The target is the putative HTH-type transcriptional regulator YusO from Corynebacterium endometrii.

Target sequence: MHKTKGGKMDNVAEGRRQWAKHNGQESADILASVTSTIRLAQYFVSGGDKSLEPFGITFAQFELLTLLNYARRGYLPMSSIASRLQVPPPSLTHTVRKLEREGLLERTPDPQDKRSLRVSLTDQGTVLLSSATPAFNAFLASLELDSQARETLIEVSARLRGFEI

Starting minibinder sequence: DDPNPNETPEERDARLDREDFEAGLRDLARRYRRVLRAIRSGKASPDAEILLYALAQRMMSMFQ

Structure prediction before any mutation:
């Protein structure tokens, strides 16, 4: 059960087996849980990116555009975006610059704080997001995550990251 | 800046929330009317109906 359909080795299973030899089975099982989660996250990002490829945006860019789409004032400050997406500010700045260059969002100075920039979704970004969202929802549906799997993933993630459900 | 020094923290939060809601709704309504006028005058881009629909949905979502 540790191989893909093509017979390729599941690296998580191999790492678990080797770790157990030197560090005990309980430690190896914990390691496998960690590495499985990392591989699953990569799988989700890769699948999300693939579903959004026809629209010329990545999963991370889609998250940003979606956040702006639901902003009550029609904009968010850069610091608020970084906090809500839980990404480093330099990474956010890079993404915002790229999407602004592509005409999907715009930055404007905050008249009440000269050091702050407001980020808002353009009409073009709104149209693109309206078209991309159904494709992303189809990707989510294709994962076939049953109720128990969804609840387990959400609960474990929140607990380990220090949040309550 | 908060220009009202007699506000409690709770009153300030409520005022800012109302201002956010009002500003957001004004902006969406302005964009909606602009797109609608373009459609009615035959000058709209090919994406205008999609945009009109998306703007309407954004406004509705503000009322939860």
């Amino acid at each position: 059960m540790h191989k893909t359909k093509g017979g390729k080795m599941d690296n998580v299973a191999e790492g678990r087996r080797q770790w157990a030899k030197h560090n005990g089975q309980e430690s190896a099982d914990i390691l496998a849980s960690v590495t499985s989660t990392i591989r699953l996250a990569q799988y989700f990002v890769s699948g999300g990116d693939k579903s959004l490829e026809p629209f010329g945006i990545t999963f991370a860019q889609f998250e940003l555009l979606t956040l702006l789409n639901y902003a009550r004032r029609g904009y968010l400050p850069m610091s608020s975006i970084a906090s809500r997406l839980q990404v480093p500010p330099p990474s956010l700045t890079h993404t915002v610059r790229k999407l602004e260059r592509e005409g999907l969002l715009e930055r404007t100075p905050d008249p009440q704080d000269k050091r702050s920039l407001r980020v808002s979704l353009t009409d073009q970004g709104t149209v693109l997001l309206s078209s991309a969202t159904p494709a992303f929802n189809a990707f989510l549906a294709s994962l076939e995550l049953d109720s128990q799997a969804r609840e387990t993933l959400i609960e474990v993630s929140a607990r380990l990251r220090g949040f309550e459900i | 800046d908060d220009p009202n020094p007699n506000e409690t923290p709770e009153e300030r939060d409520a005022r800012l929330d109302r201002e956010d809601f009002e500003a957001g709704l004004r902006d969406l309504a302005r964009r909606y009317r602009r797109v609608l006028r373009a459609i009615r005058s035959g000058k709209a881009s090919p994406d205008a109906e999609i945009l009109l629909y998306a703007l309407a949905q954004r406004m509705m979502s503000m009322f939860q």

All structures and binding effects described here are computed predictions, and none has been measured.

## Variant 1: position 20

Against the target, the binder with aspartate 20 changed to glutamine is predicted to perform worse than the baseline, which for now is the starting design. The mutation removes a negative charge from the binder's first helix. Neither design is placed reliably on the target, so contacts cannot explain the decline.

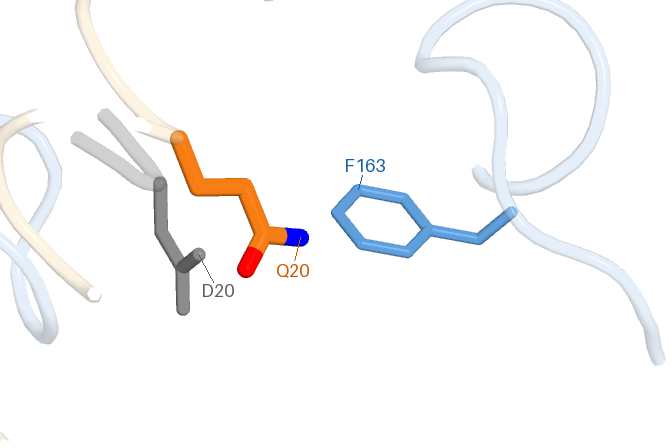
Aspartate 20 to glutamine near target Phe163, with the old binder overlaid on the new model, the old side chain in gray, the new one in orange and the target residue in blue. Dashes in these pictures mark polar contacts in a single prediction; only those that persist from model to model count as bonds in the text.

## Variant 2: positions 31 and 34

Consider arginine 31 to glutamine together with arginine 34 to glutamine. Relative to the baseline, predicted affinity is lowered. The binder's first helix loses two positive charges, but with no dependable binding arrangement before or after, the cause remains unclear.

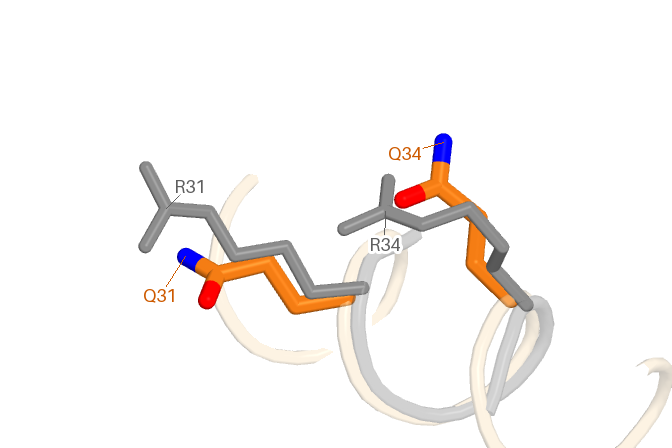
Arginines 31 and 34 to glutamine, with the old binder overlaid on the new model and no target residue close enough to draw.

## Variant 3: position 51

After mutation of leucine 51 to phenylalanine, the binder is expected to hold the target more loosely than the baseline does. An aromatic ring replaces a branched aliphatic side chain on the second helix. Both placements are too uncertain to suggest a reason, and the starting design remains the baseline.

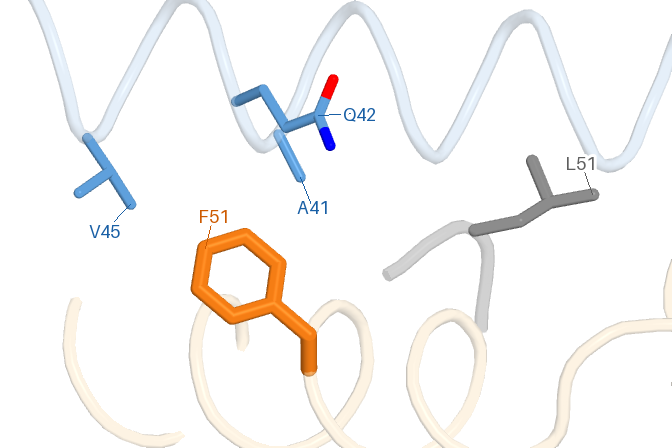
Leucine 51 to phenylalanine near target Ala41, Gln42 and Val45, with the old binder overlaid on the new model.

## Variant 4: positions 24 and 47

With glycine 24 to asparagine and aspartate 47 to leucine in place, the binder is predicted to outperform the baseline. A well-defined complex now appears. On the binder's first helix, Asn24 hydrogen bonds to the backbone of target Arg72 and lies against Arg73 and Gly74 in the same target loop. On the second helix, binder Leu47 meets Val127 of a target helix.

An amide offers hydrogen bonding groups that glycine lacks, and leucine is a natural partner for valine, so either mutation could be responsible. Both carry forward into the new baseline.

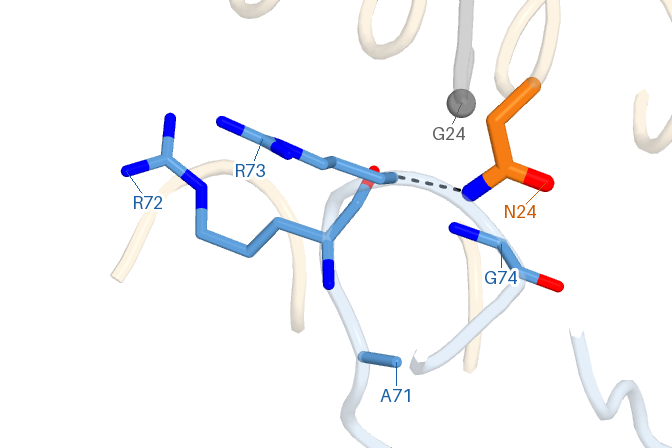
Glycine 24 to asparagine beside target Ala71, Arg72, Arg73 and Gly74.

## Variant 5: position 24

It seems from the prediction that asparagine 24 to glutamine, when placed in the baseline, is highly unfavorable to binding. Binder Asn24 hydrogen bonds to the backbone of target Arg72, whereas the glutamine variant has no reliable placement. Glutamine keeps the amide but adds a methylene group, which suggests that this close approach to the loop depends on side-chain length.

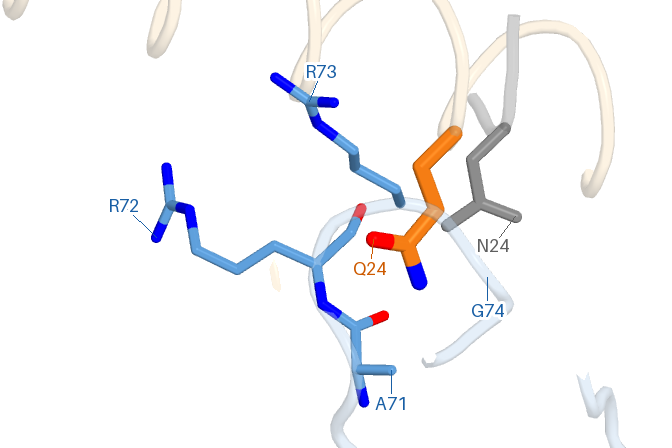
Asparagine 24 to glutamine beside target residues Ala71 through Gly74.

## Variant 6: positions 51 and 61

There is reason to expect that leucine 51 to lysine, combined with serine 61 to aspartate, makes binding much weaker than in the baseline. On the binder's second helix, Leu51 normally rests against target Asp123, Thr126 and Val127, while binder Ser61 touches target Tyr70. The variant loses that defined arrangement. Partly burying a new charge at either site could be costly, but the two effects cannot be separated.

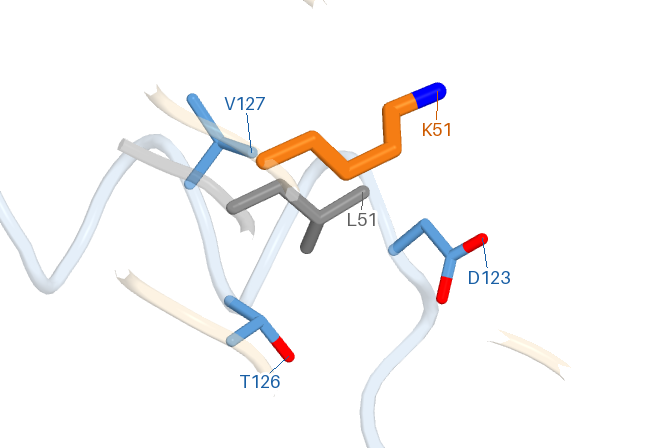
Leucine 51 to lysine beside target Asp123, Thr126 and Val127.

## Variant 7: position 54

Against the target, the alanine 54 to leucine form is predicted to perform far worse than the baseline. Binder Ala54, on the second helix, only grazes target Thr126 and Ser130, and with leucine the complex becomes uncertain. Light contact need not mean spare room: the small methyl group may let the binder and target helices approach more closely than leucine allows.

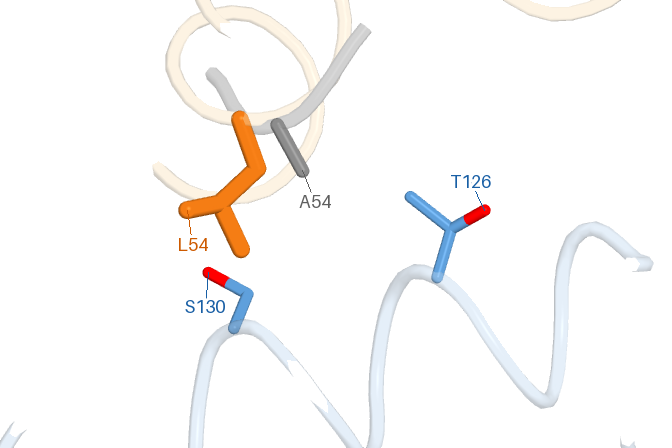
Alanine 54 to leucine near target Thr126 and Ser130, with the variant overlaid on the baseline model.

## Variant 8: positions 21 and 51

Consider phenylalanine 21 to methionine along with leucine 51 to phenylalanine. Relative to the baseline, computed affinity is sharply lowered. In the baseline, Phe21 on the binder's first helix leans on target Arg72, and binder Leu51 fits against the target helix. The variant has no trustworthy placement. Losing a flat ring beside arginine could hurt, as could adding one at position 51, and this pairing does not tell them apart.

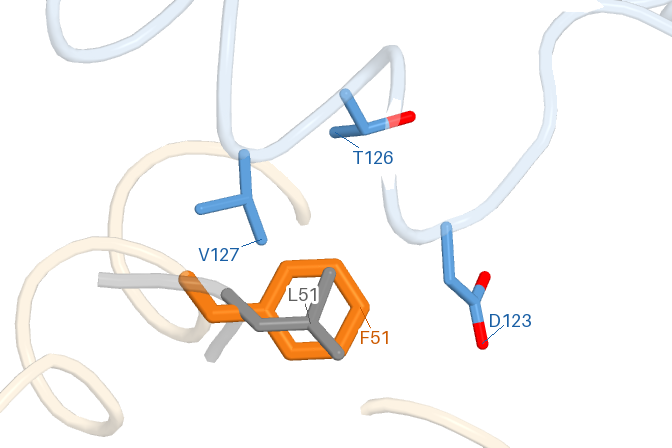
Leucine 51 to phenylalanine beside target Asp123, Thr126 and Val127.

## Variant 9: position 20

After aspartate 20 is changed to threonine, the modelled binder holds the target much more loosely than the baseline does. Binder Asp20 sits against target Arg73 and Tyr75 and hydrogen bonds to the tyrosine. With threonine, no clear binding mode emerges. Its neutral, branched side chain probably cannot replace a carboxylate that both accepts a hydrogen bond and complements a nearby arginine.

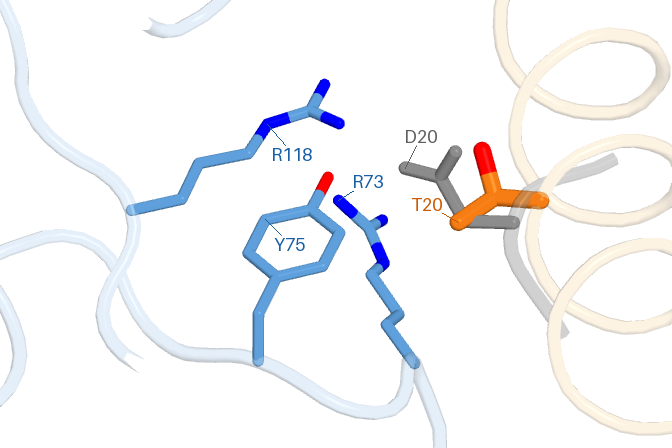
Aspartate 20 to threonine near target Arg73, Tyr75 and Arg118.

## Variant 10: positions 50 and 62

With isoleucine 50 to tyrosine and methionine 62 to glutamate in place, the binder is predicted to underperform the baseline by a wide margin. On its second helix, Ile50 originally brushes target Val127, Ser130 and Ser131, and binder Met62 makes a backbone hydrogen bond to target Arg72. The variant cannot be located reliably. Tyrosine may crowd the target helix, or the new charge may disturb the binder's end, but neither mutation is tested alone.

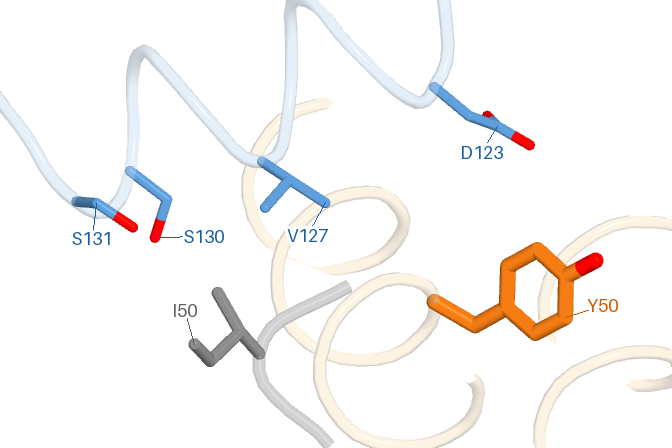
Isoleucine 50 to tyrosine near target Asp123, Val127, Ser130 and Ser131, with the variant overlaid on the baseline model.

## Variant 11: positions 20 and 24

It seems that aspartate 20 to arginine and asparagine 24 to glycine, placed together in the baseline, are very unfavorable to predicted binding. They remove the side chains that hydrogen bond to target Tyr75 and the backbone of target Arg72, and the complex loses definition. Repulsion between the new arginine and target Arg73 may add to the damage, although each mutation's share is unknown.

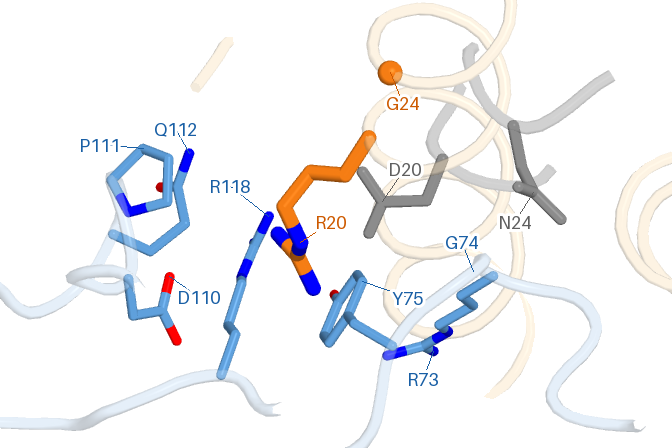
Aspartate 20 to arginine and asparagine 24 to glycine, overlaid on the baseline model, near target residues including Arg73, Gly74, Tyr75 and Arg118.

## Variant 12: position 13

There is reason to expect that aspartate 13 to glutamate makes binding stronger than in the baseline. Asp13, on the binder's first helix, has no consistent contact with the target, whereas Glu13 forms a salt bridge with target Arg73. The charge is unchanged, so the extra methylene group probably supplies the necessary reach. Elsewhere, binder Ile50 now settles against target Val127. This variant becomes the baseline.

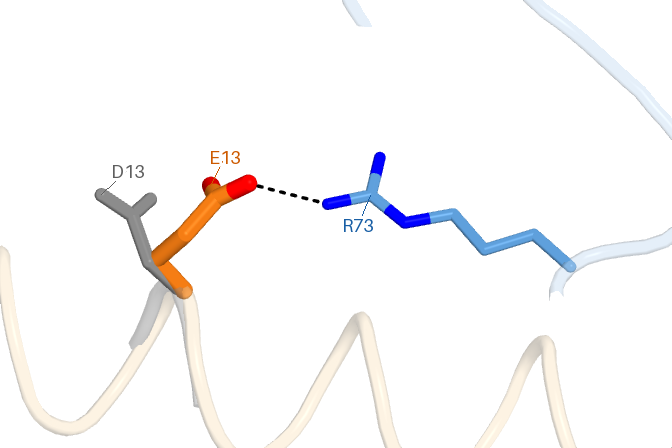
Aspartate 13 to glutamate beside target Arg73.

## Variant 13: position 51

Against the target, the leucine 51 to phenylalanine form is computed to perform far worse than the updated baseline. The packing of binder Leu51 against target Asp123, Thr126 and Val127 gives way to an uncertain placement. Here the mutation stands alone in a design with a defined interface, and the likely inference is that a larger, rigid ring does not fit this patch.

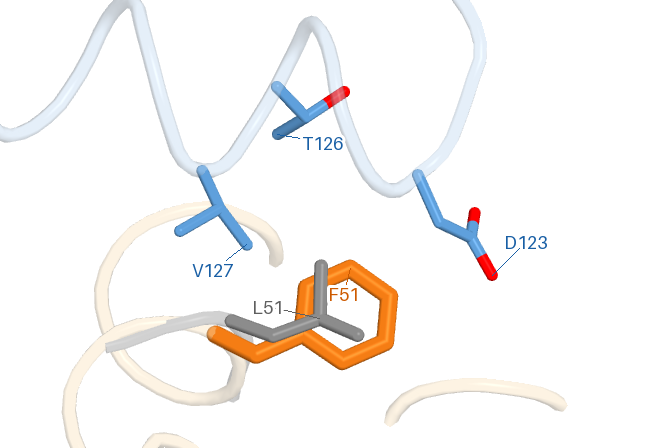
Leucine 51 to phenylalanine, shown with target Asp123, Thr126 and Val127.

## Variant 14: position 24

Consider asparagine 24 to arginine. Relative to the baseline, predicted affinity is greatly lowered. The close fit of binder Asn24 along target Arg72, Arg73 and Gly74 has no reliable counterpart in the variant. Positive charge probably suits this arginine-bearing loop poorly, but neutral glutamine also fares badly, so excess length is the explanation that covers both.

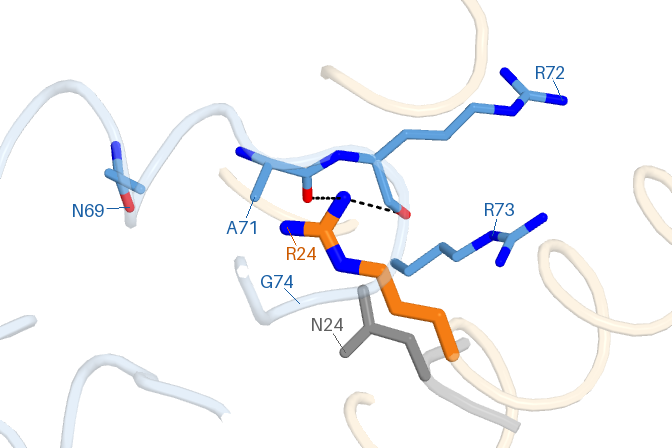
Asparagine 24 to arginine near target Asn69 and Ala71 through Gly74.

## Variant 15: position 51

After mutation of leucine 51 to methionine, the binder is expected to grip the target far more loosely than the baseline does. Leucine's seat on target Asp123, Thr126 and Val127 is again replaced by a poorly defined complex. Methionine is hydrophobic and similar in size, but unbranched and more flexible. The site therefore appears to need leucine's shape as well as its nonpolar character.

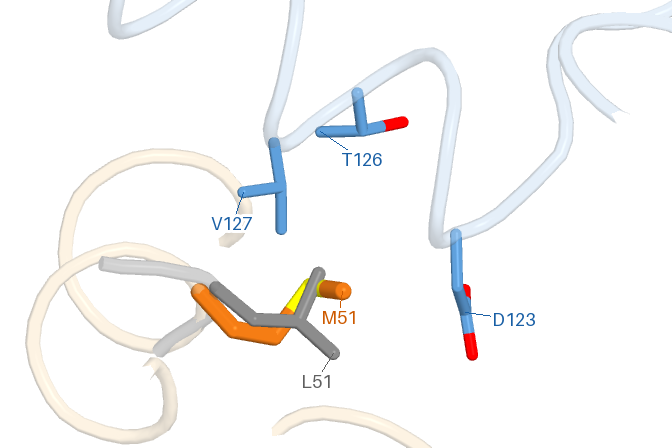
Leucine 51 to methionine beside target Asp123, Thr126 and Val127.

## Variant 16: position 17

With aspartate 17 to glutamate in place, the binder outperforms the baseline in the prediction. At this position on the first helix, both side chains touch target Arg73 and form a salt bridge with it. The new interaction lies a helical turn away, where binder Asp20 gains its own salt bridge to that arginine.

The longer side chain may let the acidic groups arrange themselves better around the positive charge, and glutamate also generally favors helices more than aspartate does. The mutation joins the baseline.

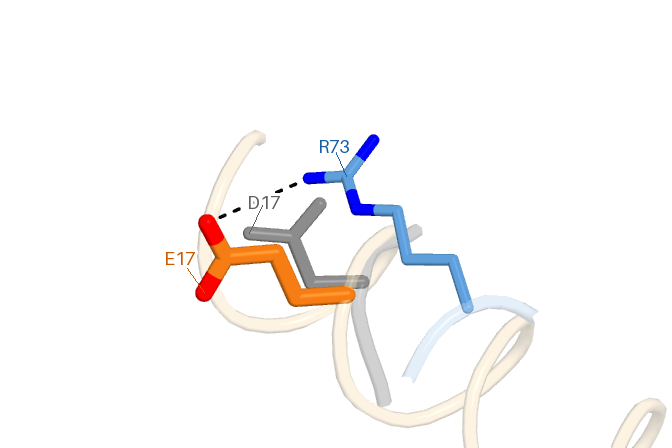
Aspartate 17 to glutamate beside target Arg73.

## Variant 17: position 31

It seems that arginine 31 to asparagine, when placed in the baseline, is strongly unfavorable to modelled binding. Arg31, on the binder's first helix, forms a salt bridge with target Asp123, while the variant finds no convincing position on the target. Asparagine is shorter and uncharged, so losing that ion pair is the likely cause.

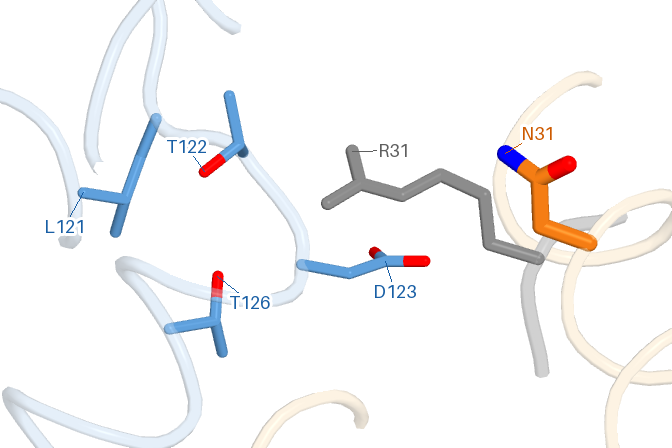
Arginine 31 to asparagine near target Leu121, Thr122, Asp123 and Thr126, with the variant overlaid on the baseline model.

## Variant 18: position 47

There is reason to expect that leucine 47 to aspartate makes binding stronger than in the baseline. This restores the starting residue on the binder's second helix, and the mutation is kept. Both side chains lie against target Val127, so the contacts do not explain the gain.

Since the interface survives without binder Leu47, Asn24 now looks like the useful half of variant 4. That remains an inference, because the binder has also gained two glutamates since then.

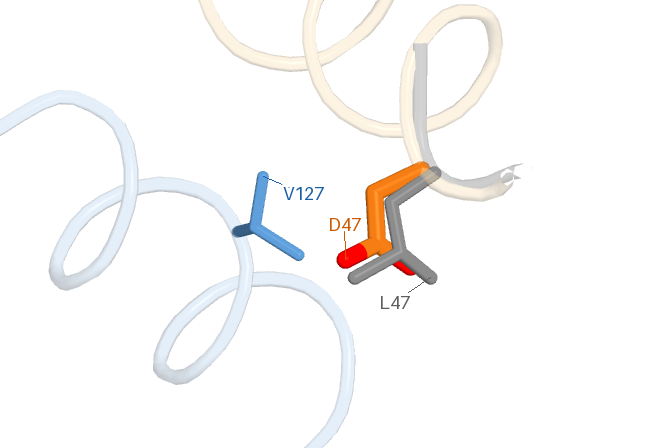
Leucine 47 to aspartate beside target Val127.

## Final design

The best design overall is variant 18, which is predicted to bind far better than the starting design and has a confidently modelled interface. Its net mutations are aspartate 13 to glutamate, aspartate 17 to glutamate and glycine 24 to asparagine.

Final sequence: DDPNPNETPEEREARLEREDFEANLRDLARRYRRVLRAIRSGKASPDAEILLYALAQRMMSMFQ

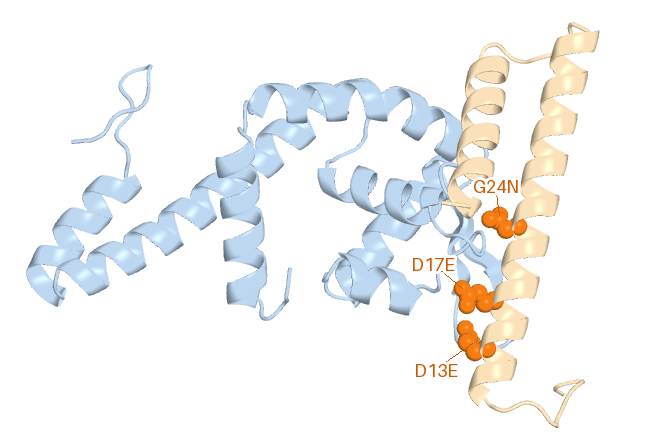
The whole final complex, with the target in pale blue, the binder in pale orange and the side chains that differ from the start as orange spheres.

## What the predictions favor

Along the target loop from Arg72 to Tyr75, the predictions favor an acidic face on the binder's first helix, with glutamate preferred over aspartate at positions 13 and 17. In the final model, binder Glu13 and Asp20 form salt bridges with target Arg73, while binder Glu17 rests against it without retaining its earlier salt bridge. Binder Asp20 also hydrogen bonds to target Tyr75. Position 24 is best served by asparagine's short amide, which hydrogen bonds to the backbone of target Arg72.

At the target helix bearing Asp123, Thr126 and Val127, the predictions favor positive charge beside closely fitted aliphatic side chains. Binder Arg31 and Arg34 pair with target Asp123, binder Leu51 sits against the helix, and binder Asp47 and Ile50 meet target Val127. Single mutations support arginine at 31, leucine at 51, a small residue at 54 and aspartate over leucine at 47.

Other modelled contacts complete the interface, though none is tested in isolation. Binder Arg12 hydrogen bonds to target Gln112, and binder Arg58 lies against target Asn69 and Leu121 while hydrogen bonding to target Thr126. Binder Ser61 touches target Tyr70, and binder Phe21 and Met62 engage target Arg72.

The predictions argue against removing the charge at binder positions 20 or 31, lengthening the side chain at 24, or adding bulk at 54. Even mild-looking swaps, such as asparagine 24 to glutamine and leucine 51 to methionine, carry large predicted losses, so side-chain length and shape deserve as much attention here as charge and polarity.